The target is a Zn-ribbon domain-containing OB-fold protein from Pseudomonadota.

Target sequence: MSTENKASAPNWNPEIQPFHAAAQKGQLLLGYCLDCAEHHFFPRSKCPFCHSLNTEWRPSVGRGSVYSFSIQRRVPQPYVIAYVTLDEGPTMMTHIVGTERLEDVHIGQAVEVSFRPDPDGIHTPVFQPRRAAS

Starting minibinder sequence: QFEDEEDFEEIFRYFLQYLDPEFFWQALSFAAPFAPFRLDVTDEEAFKEFFEDFIEMARDAEDDEERESARRFLNMFLQFFEEALEEEEEQG

All structures and binding effects described here were computed, not measured, and the predictions may be mistaken.

## Step 1: Binder positions 32 and 70

With A32->I/A70->P, the binder was predicted to rank far below the starting design, which remained the incumbent. A32 had rested against target M93, and A70 had shared a backbone hydrogen bond with target F69. The variant had no reliable modelled pose. Proline lacks an amide hydrogen and strains helices, so it probably disturbed that pairing, although the isoleucine may have contributed.

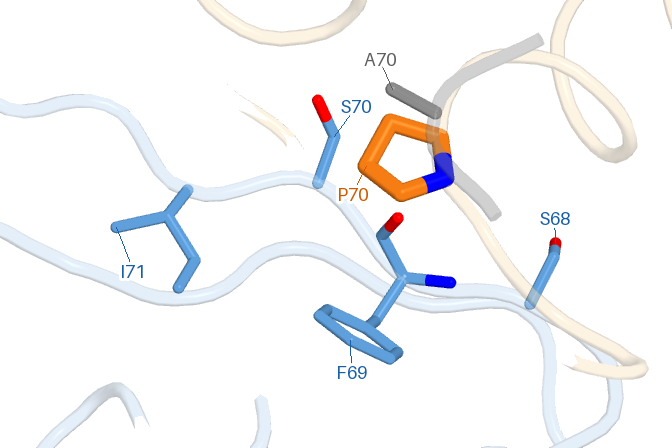
A70->P overlaid on the earlier pose near target S68, F69, S70 and I71, with the old side chain gray, the new one orange and target residues blue. Throughout, dashed lines are the polar contacts of just the one model drawn; only those that persist from model to model count as bonds in the text.

## Step 2: Binder positions 30, 33 and 69

What F30->G/P33->A/S69->A did, basically, was boost predicted binding, making this the new incumbent. The loop gave up F30's packing on target I16, F42 and P43 almost entirely, along with P33's contact with target T124. A69 lost the serine's hydrogen bond but still lay against target F69 and I107. The binder shifted, bringing its F73 against target F69. A more flexible loop may have let it settle better, though the lost contacts alone do not explain the gain.

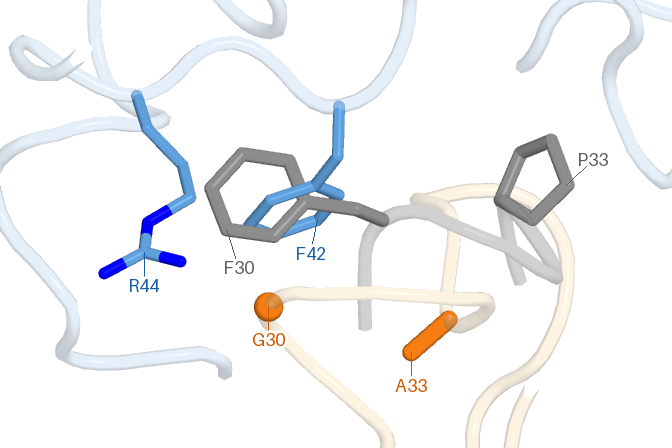
F30->G/P33->A near target F42 and R44, with the old binder overlaid on the new pose.

## Step 3: Binder positions 69 and 73

The A69->T/F73->M variant's predicted grip was far looser than the incumbent's, and no dependable pose emerged. A69 had fitted against target F69 and I107, while F73 had covered target F69, I81, A82 and Y83. Branched threonine may have crowded the first site, and flexible methionine may have replaced the flat ring poorly at the second.

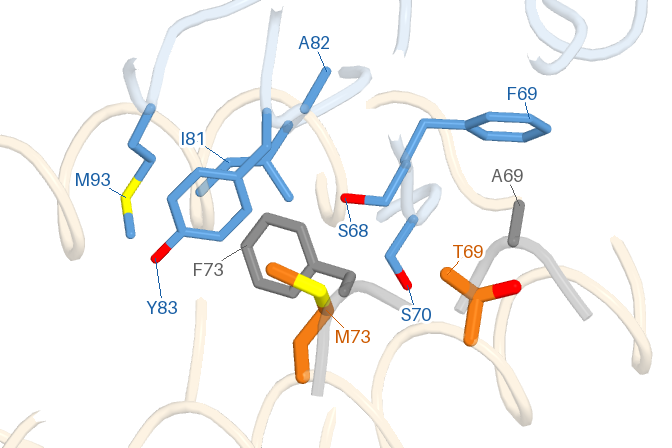
A69->T/F73->M overlaid on the earlier pose near target S68, F69, S70, I81, A82, Y83 and M93.

## Step 4: Binder positions 66 and 70

The computed verdict on E66->P/A70->P was strongly detrimental. E66 had touched target I71 and formed a salt bridge with target R73, and A70 had paired with the target's backbone. No convincing pose remained. Prolines a turn apart probably distorted helix 5, which carried both contacts.

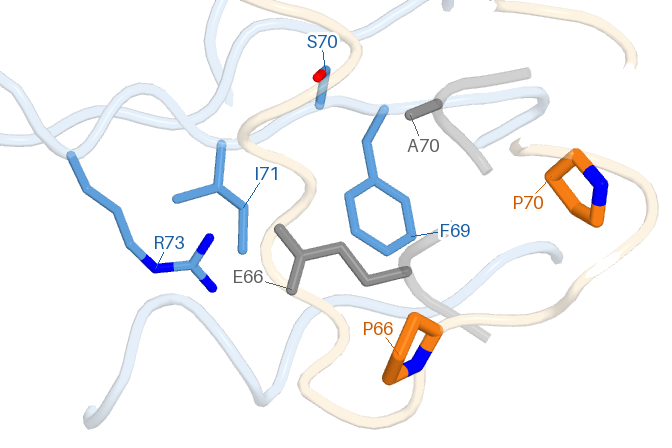
E66->P/A70->P overlaid on the earlier pose near target F69, S70, I71 and R73.

## Step 5: Binder positions 57, 72 and 90

Next came M57->Q/R72->L/E90->Y, which greatly worsened predicted binding. In a shifted pose, Q57 traded methionine's packing on target S70 and I71 for hydrogen bonds along target Q72 to R74. R72 had packed on target Y67 and I107 and hydrogen-bonded to the former's backbone, whereas leucine only grazed them. Position 90 had little contact either way. Losing arginine's reach and hydrogen bond was a plausible cost, but it was not isolated.

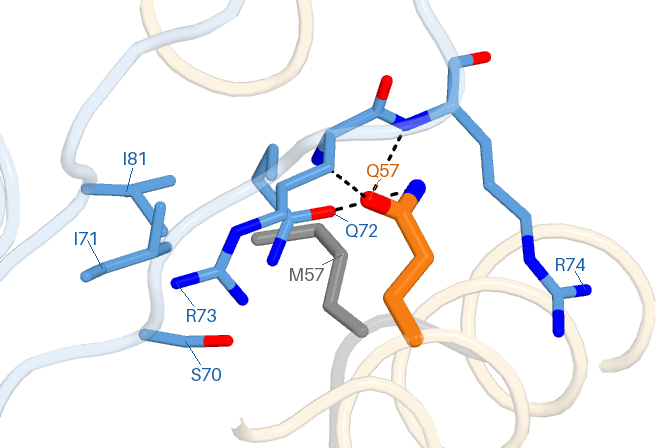
M57->Q beside target S70, I71, Q72, R73, R74 and I81.

## Step 6: Binder positions 37, 38 and 70

With F37->L/R38->E/A70->G, the binder was expected to rank below the incumbent. The pose moved, L37 kept the contact with target I81 and added target M93, and G70 retained the backbone hydrogen bond. E38 lost arginine's faint contact with target D120. These changes explained little, but glycine may have destabilized the helix, or the acidic target residue may have repelled glutamate.

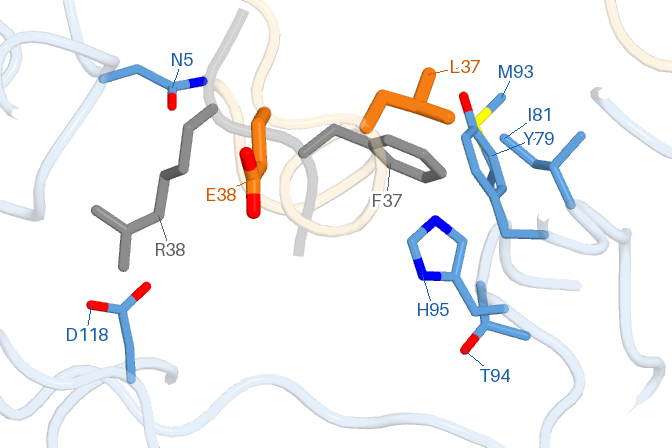
F37->L/R38->E with target N5, Y79, I81, M93, T94, H95 and D118.

## Step 7: Binder positions 66 and 69

What E66->H/A69->V did was sharply reduce predicted binding, leaving no trustworthy pose. Histidine removed the negative charge that had paired with target R73. Valine, like threonine in step 3, put a branched side chain where alanine had met target F69 and I107. Both results suggested limited room there, though each involved a second mutation.

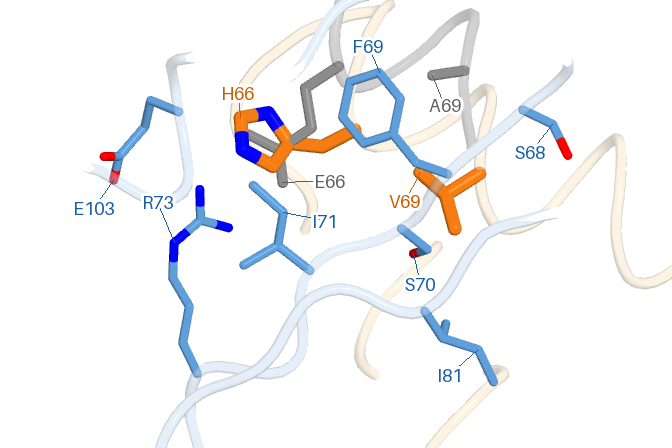
E66->H/A69->V overlaid on the earlier pose near target S68, F69, S70, I71, R73, I81 and E103.

## Step 8: Binder positions 37 and 76

The F37->L/M76->T variant's modelled grip was about as tight as before, so the incumbent stayed. L37 lost the contact with target I81, and the shorter T76 kept target Y83 but no longer reached target Y67. Those contacts seemed dispensable in this design, which also made leucine a less likely cause of the decline in step 6.

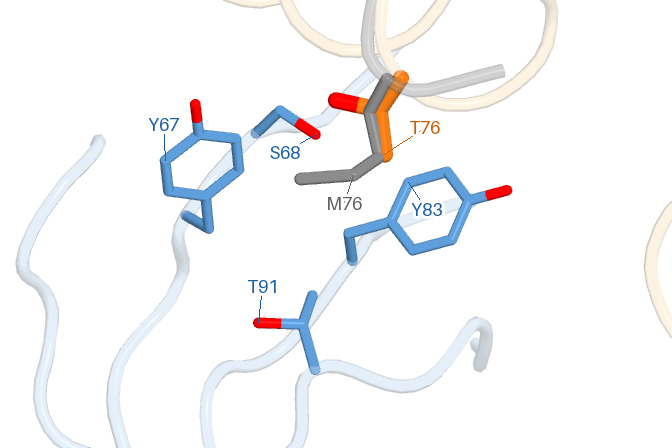
M76->T beside target Y67, S68, Y83 and T91.

## Step 9: Binder positions 32, 33 and 57

For A32->L/A33->R/M57->E, the predicted verdict was detrimental. Neither alanine had made steady contact. L32 now brushed target I81, M93 and H95, R33 formed salt bridges with target D118 and D120, and E57 did so with target R73 and R74. However, the binder moved, and its D60 and E62 lost their bonds to target R73. The new charge pairs apparently did not repay the cost of that rearrangement.

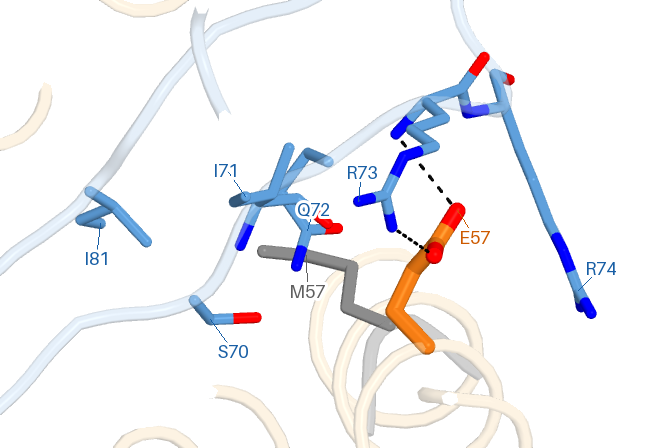
M57->E near target S70, I71, Q72, R73, R74 and I81.

## Step 10: Binder positions 40 and 57

Consider D40->Y/M57->E, which improved predicted binding and became the incumbent. D40 had made no steady contact, but tyrosine packed on target Y79 and H95. E57 again replaced methionine's packing with salt bridges to target R73 and R74, and it hydrogen-bonded to the former's backbone. In the shifted pose, binder P36 reached target M93 and T94 and binder L39 reached target H95, while F54, D60 and E62 lost contacts. Since M57->E also appeared in step 9, its value probably depended on the accompanying mutations, or the tyrosine supplied the gain.

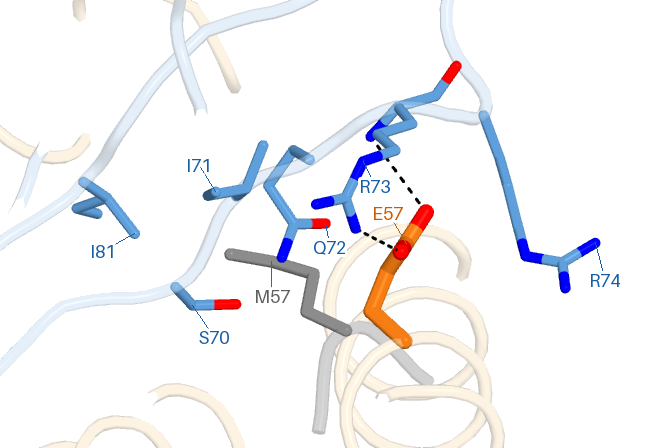
M57->E among target S70, I71, Q72, R73, R74 and I81.

## Step 11: Binder positions 57, 73 and 91

With E57->V/F73->V/Q91->K, the binder ranked far below the incumbent in the predictions and had no credible pose. V57 could not form salt bridges with the target's arginines, and V73 was probably too small to cover target I81, A82 and Y83. Q91 had only skimmed target N13 and R44, so the valines were the likelier causes.

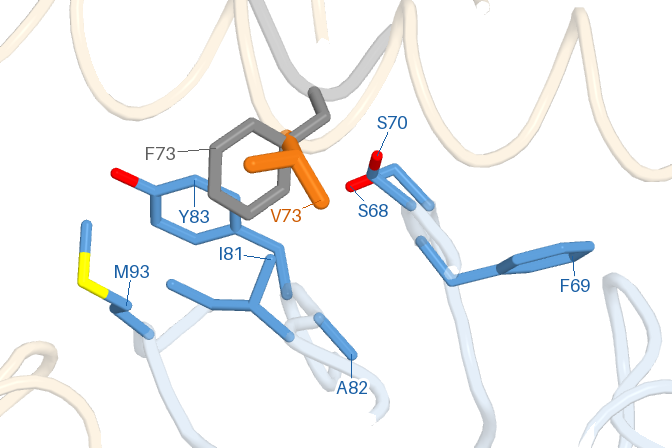
F73->V overlaid on the earlier pose near target S68, F69, S70, I81, A82, Y83 and M93.

## Step 12: Binder positions 42 and 50

What T42->Y/F50->W did was weaken predicted binding. Y42 found target A7, where threonine had had no steady partner. W50 exchanged phenylalanine's packing on target Q72 and I81 for a hydrogen bond to target Y79. The binder shifted, and its P36 and L39 lost the contacts gained in step 10, perhaps because a larger ring displaced helix 3.

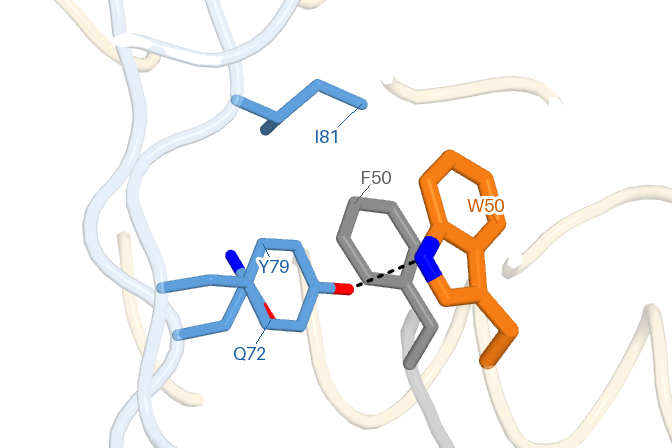
F50->W beside target Q72, Y79 and I81.

## Step 13: Binder positions 37, 57 and 87

The F37->T/E57->D/E87->P variant's computed grip was much looser than before. T37 lost the packing on target I81 and M93, and P87 lost the salt bridge to target R44. D57 still paired with target R74 but not R73, suggesting that glutamate's extra length mattered. The pose also moved, and the damage could not be assigned to one mutation.

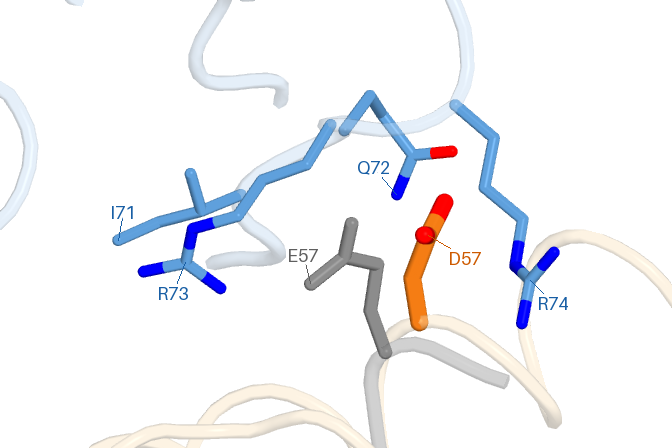
E57->D beside target I71, Q72, R73 and R74.

## Step 14: Binder positions 42 and 70

The predicted verdict on T42->R/A70->I was beneficial, and the variant became the incumbent. R42 reached from a previously unengaged loop position to pack on target P119 and form a salt bridge with target D120. I70 preserved the backbone hydrogen bond to target F69 and added packing on target S70. Binder E66 lost its contact with target F69, but the pose held. Either mutation could have helped by extending an existing fit.

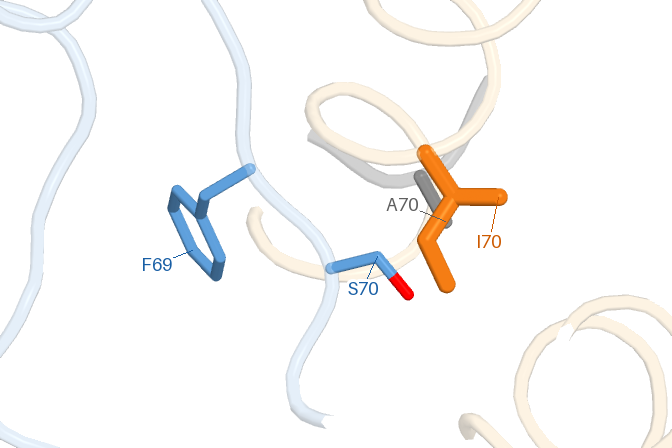
A70->I beside target F69 and S70.

## Step 15: Binder positions 42, 50 and 65

Next was R42->Q/F50->Y/E65->T, which severely worsened predicted binding. Neutral Q42 lost target P119 and D120. T65 lost the packing and hydrogen bonds that E65 had made with target H106 and I107. Y50 kept target I81 but swapped target Q72 for Y79, and the pose shifted. Losing polar anchors at separate sites probably contributed to the drop.

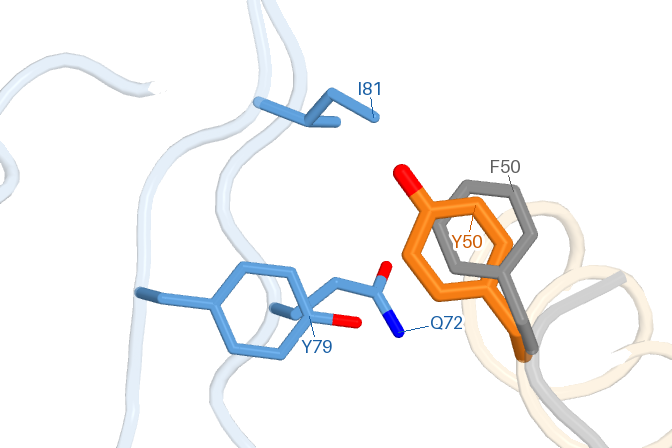
F50->Y beside target Q72, Y79 and I81.

## Step 16: Binder positions 65 and 84

With E65->A/A84->K, the binder was predicted to rank below the incumbent. A65 lost glutamate's hydrogen bonds and scarcely reached target I107, while K84 gave up alanine's packing on target F42. New contacts from binder A33, F34 and P36 evidently did not compensate. Together with step 15, this suggested that position 65 needed a long hydrogen-bond acceptor.

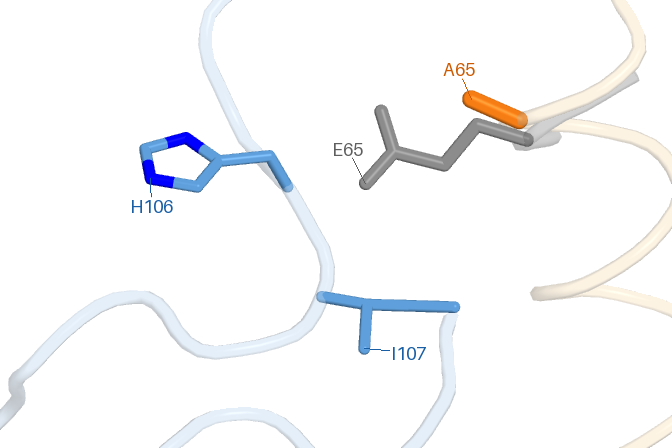
E65->A beside target H106 and I107.

## Step 17: Binder positions 18 and 35

What Y18->N/A35->Q did was lower predicted binding. Position 18 made no steady target contact before or after, so any effect there was probably on the binder's own fold. Q35 traded alanine's packing on target W12 for a hydrogen bond to target H20, and binder E87 lost its packing on target R44.

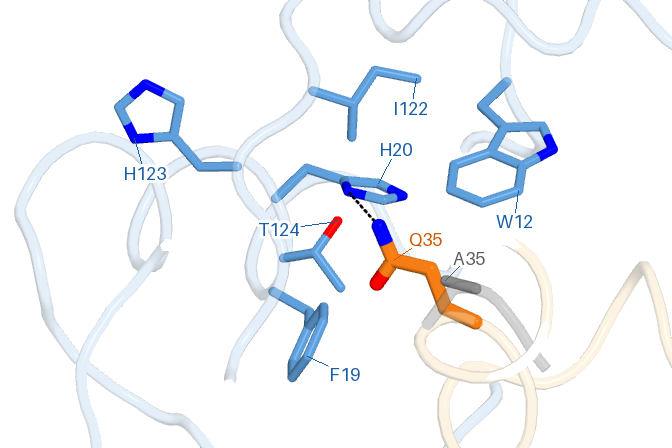
A35->Q near target W12, F19, H20, I122, H123 and T124.

## Step 18: Binder positions 35 and 49

The A35->Q/E49->R variant's expected grip was looser than the incumbent's. Position 49 had no steady target partner with either charge, and Q35 only grazed target W12. Glutamine had now accompanied a decline twice, each time beside a mutation outside the interface, suggesting that a small nonpolar residue suited this tryptophan better.

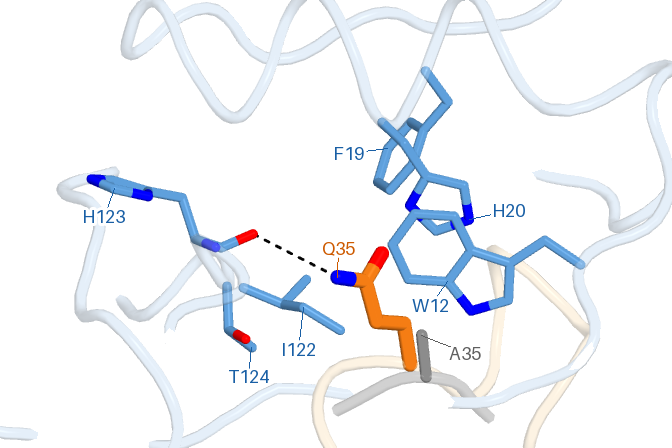
A35->Q with target W12, F19, H20, I122, H123 and T124.

## Step 19: Binder positions 38 and 73

For R38->K/F73->W, the computed verdict was strongly detrimental. K38 lost arginine's packing on target P10. W73 kept phenylalanine's partners and added target S68, F69 and M93, but the pose shifted, pulling binder L39 from target H95 and D118 and binder R42 from target P119. The bulkier ring may have gained local contact by prying the rest of the interface apart.

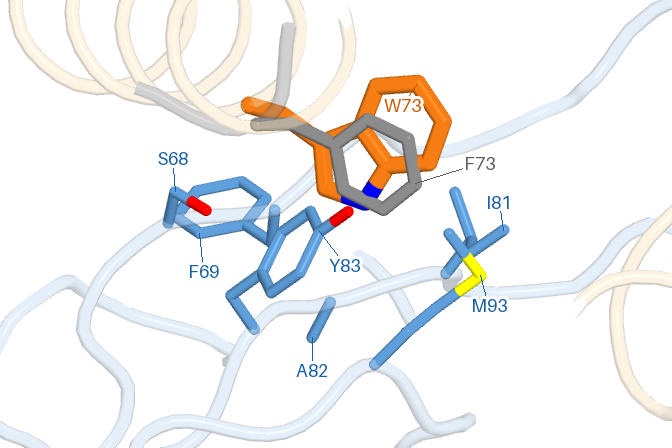
F73->W beside target S68, F69, I81, A82, Y83 and M93.

## What the predictions favored

The best design came from step 14 and carried F30->G/P33->A/D40->Y/T42->R/M57->E/S69->A/A70->I. It was predicted to bind far better than the starting design, with a confidently modelled interface.

Final sequence: QFEDEEDFEEIFRYFLQYLDPEFFWQALSGAAAFAPFRLYVRDEEAFKEFFEDFIEEARDAEDDEEREAIRRFLNMFLQFFEEALEEEEEQG

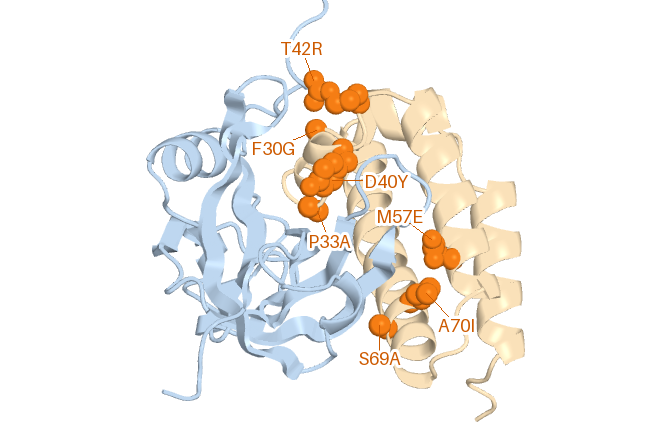
The final complex, with the target pale blue, the binder pale orange and the side chains that differ from the start as orange spheres.

Because mutations always came in groups, each preference was an inference. At the center, the predictions favored an intact helix 5 against the target's strands: alanine at binder position 69, isoleucine at 70 with its backbone bonded to target F69, and phenylalanine at 73 over target I81, A82 and Y83. Nearby, they favored binder F50 on target Q72 and I81, binder Y40 on target Y79 and H95, and binder A35 on target W12.

Around that core, they favored long charged side chains: binder E57 for target R73 and R74, E66 for target R73, E65 for target H106 and I107, R72 for target Y67, and R42 for target D120.

They disfavored proline in helix 5, branching at binder position 69, the smaller and larger replacements tried at 73, larger rings at 50, glutamine at 35 and shorter residues at 65. New contacts were a poor bargain when they came with the loss of these anchors.